The target was the delta subunit of ATP synthase from Williamsoniiplasma, or possibly one domain of it. The site was a largely helical surface with adjoining loops, where nonpolar side chains lay among polar and charged ones. All structures and outcomes described here were computed, and none rests on a binding measurement.

Target sequence: MILKESVIESWGDALKRIAIETKQIDRFVTEATVIIDALKDKEDFVKILAIRSLGFEATKKEIIDQTFTKTGVNEYFINAFKILCDENTFNYARVILKNMRKKLLDFHNIIYGVAWSTKPLTQTQMDAMQSKLTKKFNKEIHLVNKIDLSLIGGVMIIIANHVFDGSIKGQIDQLHNQILIKK

Starting 92-residue minibinder: MRRRRRRRRREELEEFVEFLEKFEKNEDFNAKEMIELFEEFLEELDEGDDVDDEERELIERARKAFQKIFKFLWQVVFGKKLKSLLKRYRGS

Predicted starting complex, target first:
């Protein structure tokens, strides 16, 4: 059976929302990662749970309970897996968990910051700064540009507890400190 | 003539059931082979239409044997491994 991409997205969204509402984001990401890794290259095994077979429906759910419920995996994954078994689509379990995990990591891994400047920055300038900071923090960076006329020039970026001062004032302060250290 | 066909069919089914039950006991199996056998078994059930009580019993034994084999396969491959991996990722 083939699931449309929109159905996979809907599964991912539903599990993501549950993780957020129940305050279990870290748990859902960890447990999904373990299951995704365990099911990698196990297409033959997942096919057992995806094949339509009269009289096998209860056994599929017993396999889910024996395999996942007893390990302490969260009940929402268990219920989702049993629904996938009933629909003969358990072969999509791995891609659904990947979709959910990506959504949770994107939700949790976005860092917001402000780029202060004396004049509006272009989108090209904003994209470049966001790309550079993404590389530094290994997280998606969303900057908004705000104007601060008290800057002599340049750009000051504030992200969480980090200040990246490329302003002329910051460069002057840095030079001053270098002179004092010089002995 | 048709009774000979059923007797031969029933004998083949009985041998197949005993083969499956051997794998269940000895835990000597290949997952790909078991899945292929299961798919063939299901295809033959869909094509079969004249099943007497003895054939029905043998079919049920085959079904139970497959169920036990697949529960065991999942236990061996995933059961302990998942528990160990969950401990590792949860910061043990």
């Amino acid at each position: 059976m083939i699931l449309k991409e929109s159905v996979i997205e809907s599964w991912g969204d539903a599990l993501k929302r549950i993780a957020i509402e129940t305050k279990q984001i870290d748990r859902f990401v960890t447990e999904a990662t373990v299951i995704i890794d365990a099911l990698k290259d196990k297409e033959d095994f997942v096919k057992i749970l995806a094949i339509r077979s009269l009289g096998f429906e209860a056994t599929k759910k017993e396999i889910i309970d024996q395999t996942f419920t007893k390990t302490g995996v969260n009940e929402y994954f268990i219920n989702a897996f049993k629904i996938l078994c009933d629909e003969n689509t358990f072969n999509y379990a791995r891609v659904i968990l990947k979709n959910m995990r990506k959504k949770l990591l994107d939700f949790h891994n976005i860092i917001y910051g402000v780029a202060w400047s004396t004049k509006p920055l272009t989108q090209t300038q904003m994209d470049a700064m966001q790309s550079k900071l993404t590389k530094k923090f290994n997280k998606e960076i969303h900057l908004v540009n705000k104007i601060d006329l008290s800057l002599i020039g340049g750009v000051m970026i504030i992200i969480a507890n980090h200040v990246f001062d490329g302003s002329i004032k910051g460069q002057i302060d840095q030079l001053h400190n270098q002179i004092l250290i010089k002995k | 003539m048709r009774r000979r066909r059923r007797r031969r069919r029933r004998e083949e089914l009985e041998e197949f059931v005993e083969f499956l039950e051997k794998f269940e006991k000895n835990e000597d199996f290949n997952a790909k082979e078991m899945i292929e056998l299961f798919e063939e078994f299901l295809e033959e059930l869909d094509e079969g239409d004249d099943v007497d009580d003895e054939e029905r019993e043998l079919i049920e034994r085959a079904r139970k044997a497959f169920q036990k084999i697949f529960k065991f396969l999942w236990q061996v491959v995933f059961g302990k491994k998942l528990k160990s991996l969950l401990k590792r990722y949860r910061g043990s």

The binder initially met the site mainly through helix 3, with some help from helix 2. Each trial edited the best binder so far, called the template, and was compared with it.

## Trial 1

With F78W+Y89F in place, the binder was predicted to bind far worse. Binder Phe78 had nestled among target Ala38, Leu39, Lys42, Phe45 and Thr67, while binder Tyr89 had hydrogen-bonded to target Asp37. Tryptophan may have crowded the first site, and phenylalanine lacked the hydroxyl for the second, but the variant could not be placed reliably enough to check.

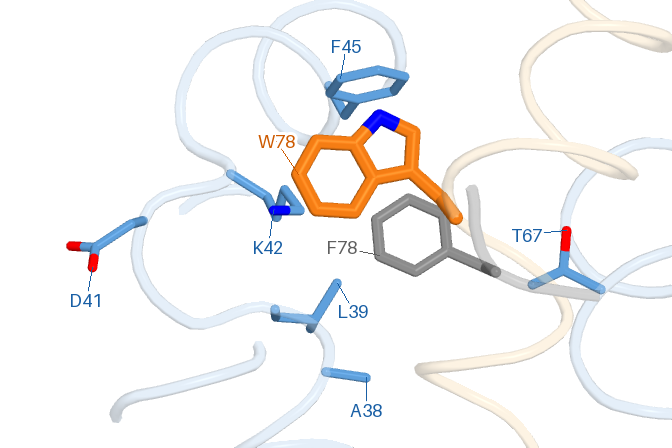
F78W, with the variant laid onto the earlier pose, near target Ala38, Leu39 and Phe45 (old side chain gray, new orange, target residues blue). Here and below, any dashes link polar atoms that lie close in one sampled model; the discussion ignores those that don't recur across predictions.

## Trial 2

Carrying E39W+F78N, the binder was expected to attach far less firmly. No dependable pose emerged. Binder Glu39 had only grazed target Lys47, so the likelier cause was putting a small polar asparagine into the mostly nonpolar surroundings of binder Phe78.

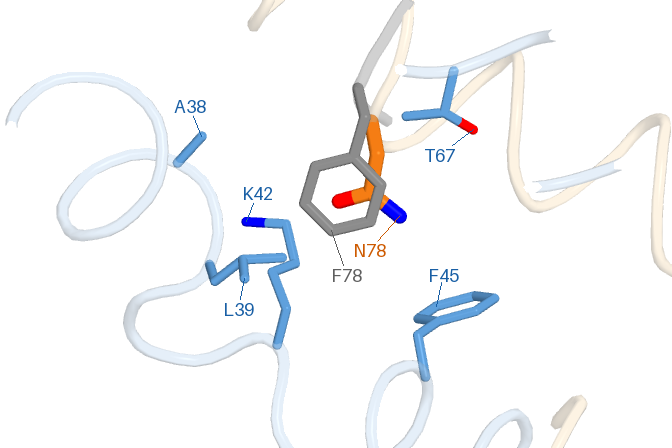
F78N beside target Ala38, Leu39, Lys42, Phe45 and Thr67.

## Trial 3

I35K+F38W appeared to leave modelled binding about unchanged, and the template was kept. In helix 2, Ile35 had rested against target Ile48, whereas lysine only brushed that residue and Asp44. Binder Trp38 reached target Ile51 and Leu54, where phenylalanine had made no lasting contact. A nonpolar gain may have offset a nonpolar loss.

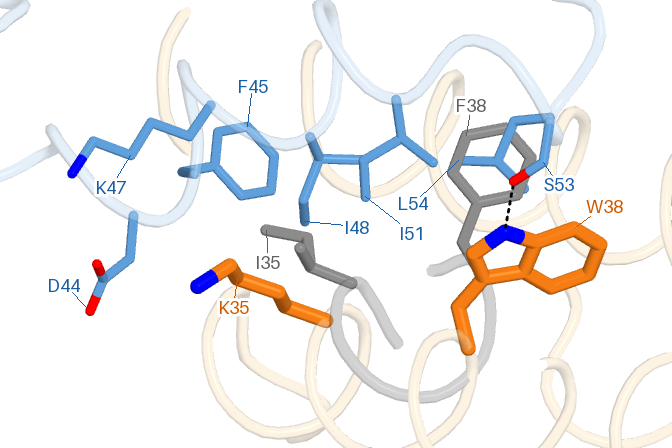
I35K+F38W near target Asp44, Ile48, Ile51 and Leu54.

## Trial 4

For F70I+Q75K, predicted affinity fell. Binder Phe70 had lain against target Ile48, Phe56 and Ile63, while binder Gln75 had scarcely met target Gln66. The shorter, β-branched isoleucine may have filled that hydrophobic patch poorly, although the variant's pose was too uncertain to tell.

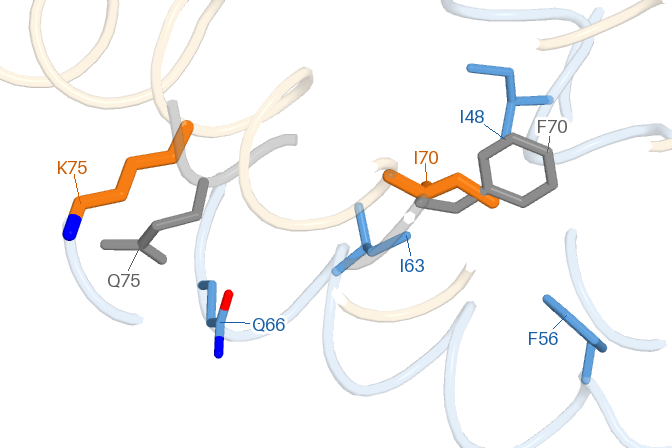
F70I+Q75K with target Ile48, Phe56, Ile63 and Gln66.

## Trial 5

The W74I+F78W variant formed a predicted complex far weaker than the template's, and it had no trustworthy pose. Binder Trp74 had spanned target Phe45, Leu49, Ile63, Thr67 and Phe90, a surface isoleucine was probably too small to cover. F78W had also been present in trial 1, so neither edit could be blamed alone.

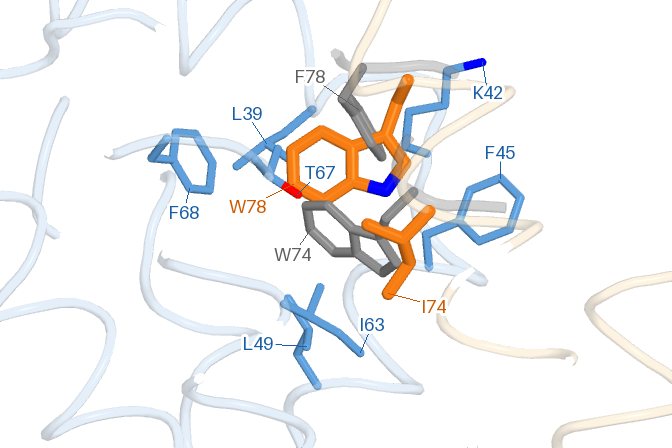
W74I+F78W among target Leu39, Phe45, Leu49, Ile63 and Thr67.

## Trial 6

With I35L+L82F, the binder was predicted to bind better, and this variant became the template. Binder Leu82 had touched target Ile35, Thr67 and Phe68. Phenylalanine gave up Thr67 but extended to Val34, Ala38, Thr71 and Val73, suggesting that the hollow had room for a ring. Binder Leu35 lost the hold that isoleucine had on target Ile48, making position 82 the likelier source of the gain.

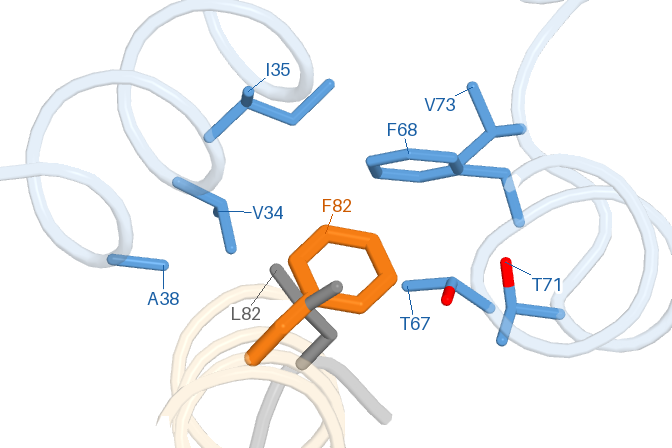
L82F among target Val34, Ile35, Ala38, Phe68, Thr71 and Val73.

## Trial 7

Carrying F38L+E44I, the binder was expected to attach more firmly, and both edits were carried forward. Unlike the phenylalanine it replaced, binder Leu38 settled against target Ile48 and Leu54, perhaps because a flexible aliphatic chain fitted there more easily. Binder position 44 had no persistent target contact before or after, so the contacts did not explain any part it played.

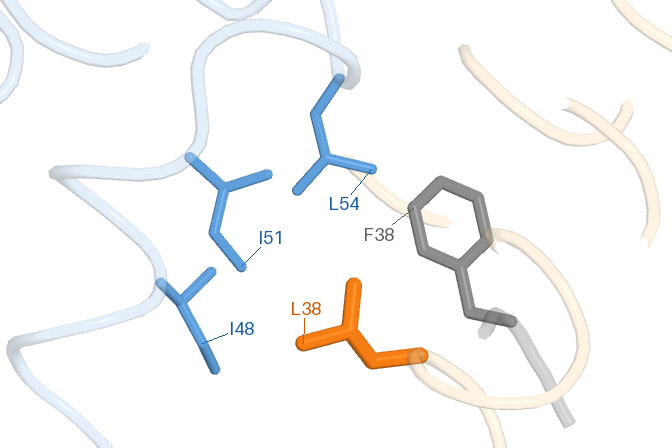
F38L near target Ile48, Ile51 and Leu54, with the old binder laid onto the new pose.

## Trial 8

Q67K+F70M+L86W left modelled binding roughly where it was, and the edits were not adopted. Binder Leu86 had touched only target Val34, while tryptophan added Glu31, Thr71 and Val73 and hydrogen-bonded to the Thr71 backbone. However, binder Lys67 lost the glutamine's hydrogen bond to the backbone of target Gly55. Binder Met70 kept target Ile48, Phe56 and Ile63 and gained Thr59, but released Phe45 and Leu49. These changes may have cancelled out.

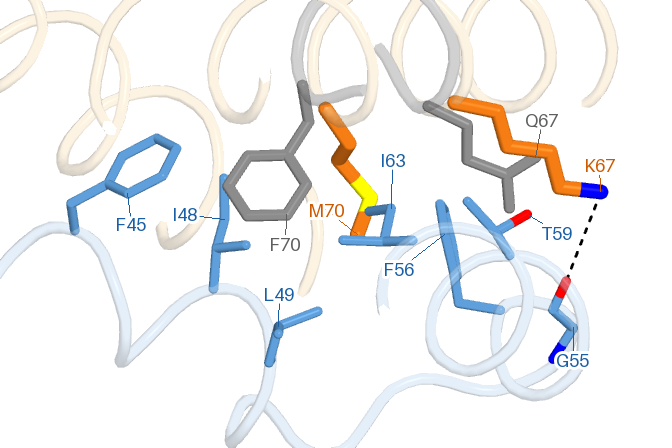
F70M+Q67K near target Ile48, Gly55, Phe56, Thr59 and Ile63.

## Trial 9

For K83Q+L85M, predicted affinity stayed about level. Binder Gln83 kept the lysine's contact with target Thr71 and added a hydrogen bond to the Gln66 backbone. Binder Met85 added target Val34 to the leucine's contacts with Asp37 and Ala38. The extra contacts brought no evident benefit, and the template stood.

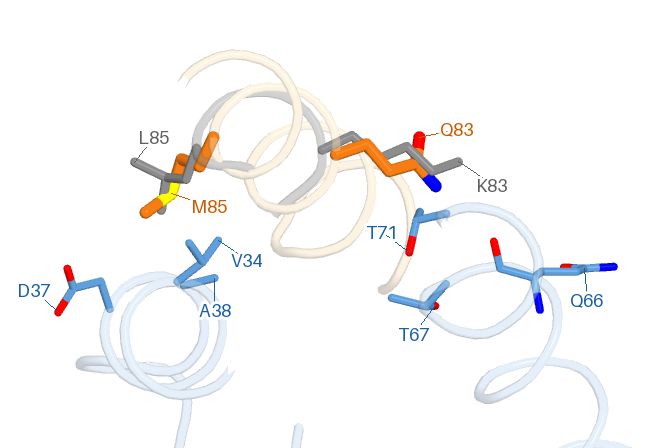
L85M+K83Q beside target Val34, Asp37, Ala38, Gln66 and Thr71.

## Trial 10

The M34V+F70M+L86W variant was predicted to bind far more tightly than the template, which it replaced. Binder Val34 met target Ile48, which methionine had not steadily reached, and neighbouring binder Ala31 and Leu35 engaged target Asp44 and Lys47, respectively. Binder Met70 held target Ile48, Phe56 and Ile63. Binder Trp86 again spread from target Glu31 to Val73 and bonded to the Thr71 backbone.

Trial 8 had shared F70M+L86W, so the difference lay in adding Val34, keeping Gln67, or both. The smaller valine may have let helix 2 sit closer, while binder Gln67 now hydrogen-bonded to target Thr59.

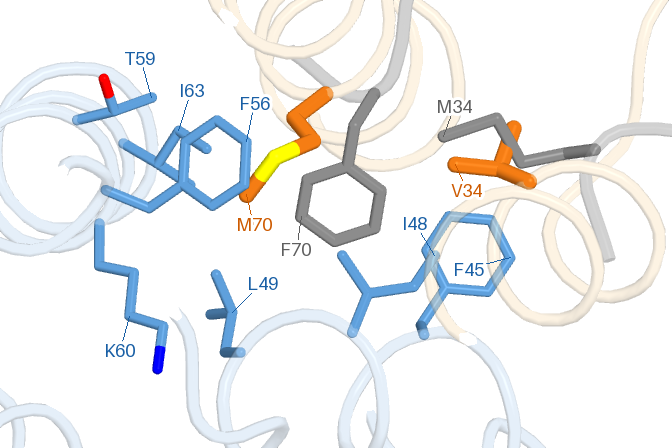
F70M+M34V near target Phe45, Ile48, Phe56 and Ile63.

## Trial 11

With Q67K+K87D, the binder was predicted to bind worse. Binder Lys67 still lay along target Phe56 and Thr59 but lacked the hydrogen bond to Thr59, and binder Trp74 lost its bond to the backbone of target Phe45. Binder position 87 stayed clear of the target. Together with trial 8, this suggested that glutamine's amide suited position 67 better, though Q67K was never tested alone.

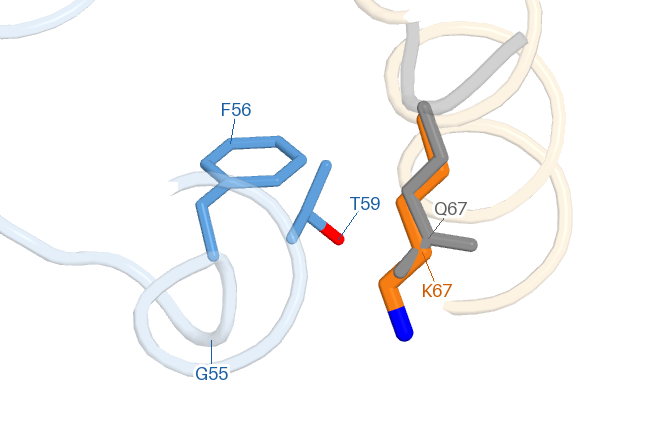
Q67K beside target Gly55, Phe56 and Thr59.

## Trial 12

Carrying E39K+F78I+F82W, the binder was expected to attach less firmly. Binder Ile78 retained target Leu39, Lys42 and Phe45 but lost the ring's contacts with Ala38, Thr67 and Phe68. Binder Trp82 gained hydrogen bonds to target Thr71 and the Thr67 backbone, and binder Lys39 leaned on target Ile51, which glutamate had only skimmed. These gains may not have repaid the poorer filling at position 78, or Trp82 may itself have been too bulky.

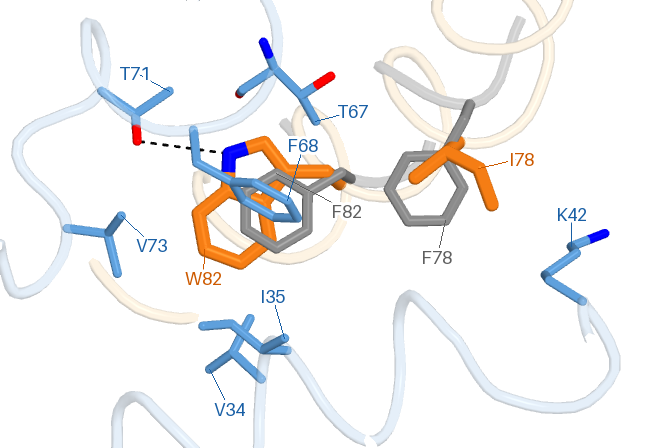
F82W+F78I among target Val34, Ile35, Lys42, Thr67, Phe68 and Thr71.

## Trial 13

F72K+Y89R appeared to impair modelled binding severely. Binder Arg89 stayed against target Val34 and replaced the tyrosine's hydrogen bond to Asp37 with a salt bridge. Binder position 72 made no stable target contact in either form, yet nearby Gln67, Met70 and Lys71 each lost an interaction. Phe72 may have supported the binder's own fold, but the contacts alone did not account for so large a drop.

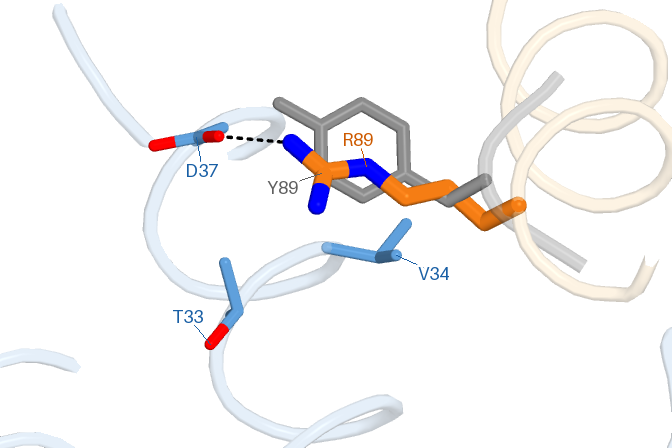
Y89R beside target Thr33, Val34 and Asp37.

## Trial 14

For K81E+F82P, predicted affinity fell sharply. Binder Glu81 turned a like-charge approach to target Lys42 into a salt bridge. Binder Pro82, however, only grazed target Thr71, abandoning the phenylalanine's contacts with Ile35, Ala38, Phe68 and Val73. Proline also lacks the backbone NH that a helix needs, so it probably both emptied the hollow and distorted helix 3.

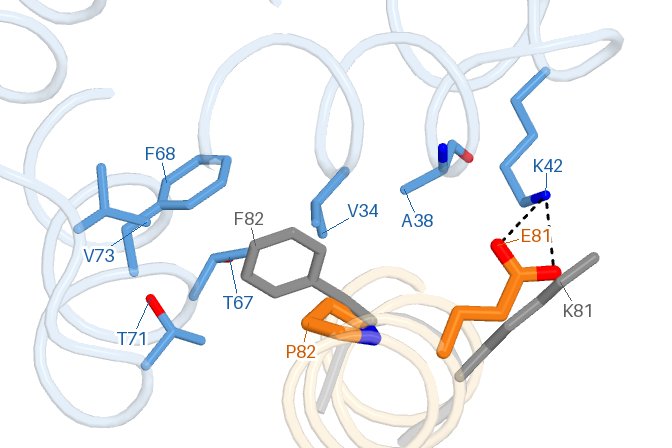
F82P+K81E near target Ala38, Lys42, Phe68, Thr71 and Val73.

## Trial 15

The M70V+V77W variant formed a weaker predicted complex than the template. Binder Val70 kept target Ile48 and Ile63 but no longer reached Phe56. Binder Trp77 pressed against target Phe45, which valine had hardly met. As in trial 4, a short β-branched residue at position 70 may have been the liability.

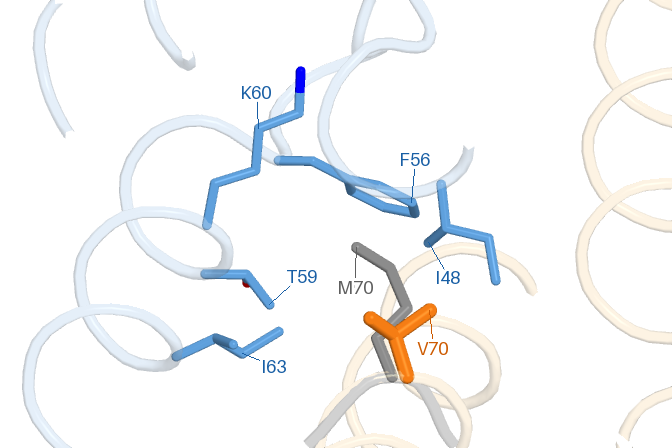
M70V near target Ile48, Phe56 and Ile63.

## Final design and target preferences

The best design was that of trial 10, which carried M34V+I35L+F38L+E44I+F70M+L82F+L86W and was predicted to bind far better than the start.

Final sequence: MRRRRRRRRREELEEFVEFLEKFEKNEDFNAKEVLELLEEFLEILDEGDDVDDEERELIERARKAFQKIMKFLWQVVFGKKFKSLWKRYRGS

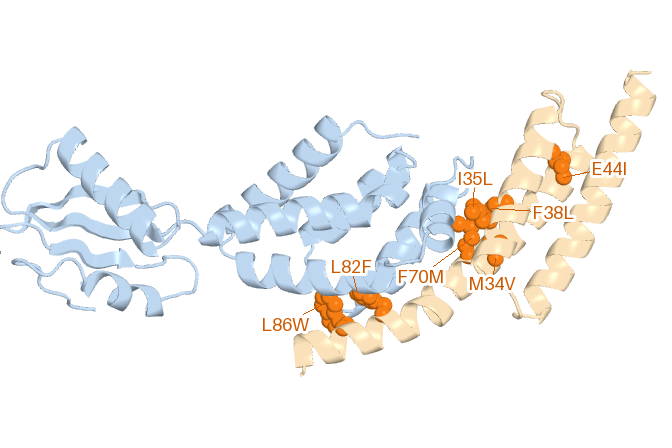
The whole final complex, with the target pale blue, the binder pale orange and the side chains that differ from the start as orange spheres.

The predictions favored a row of large hydrophobic side chains along binder helix 3. These were methionine or phenylalanine at 70 against target Phe56 and Ile63, Trp74 and Phe78 around target Phe45, Phe82 beside target Phe68, and Trp86 near target Val34 and Thr71. On helix 2, they favored compact aliphatic residues, Val34 and Leu38, against target Ile48. Binder Gln67 and Tyr89 supplied hydrogen bonds to target Thr59 and Asp37, while binder Lys71 and Arg90 paired with target Glu62 and Glu31.

Because edits always came in groups, individual preferences remained inferences. The predictions argued against β-branched residues at binder positions 70 and 74, any tested replacement of Phe78 or Tyr89, lysine at 67 or 72, and proline within helix 3. New salt bridges or hydrogen bonds did not rescue predicted binding in variants that also gave up a large hydrophobic side chain.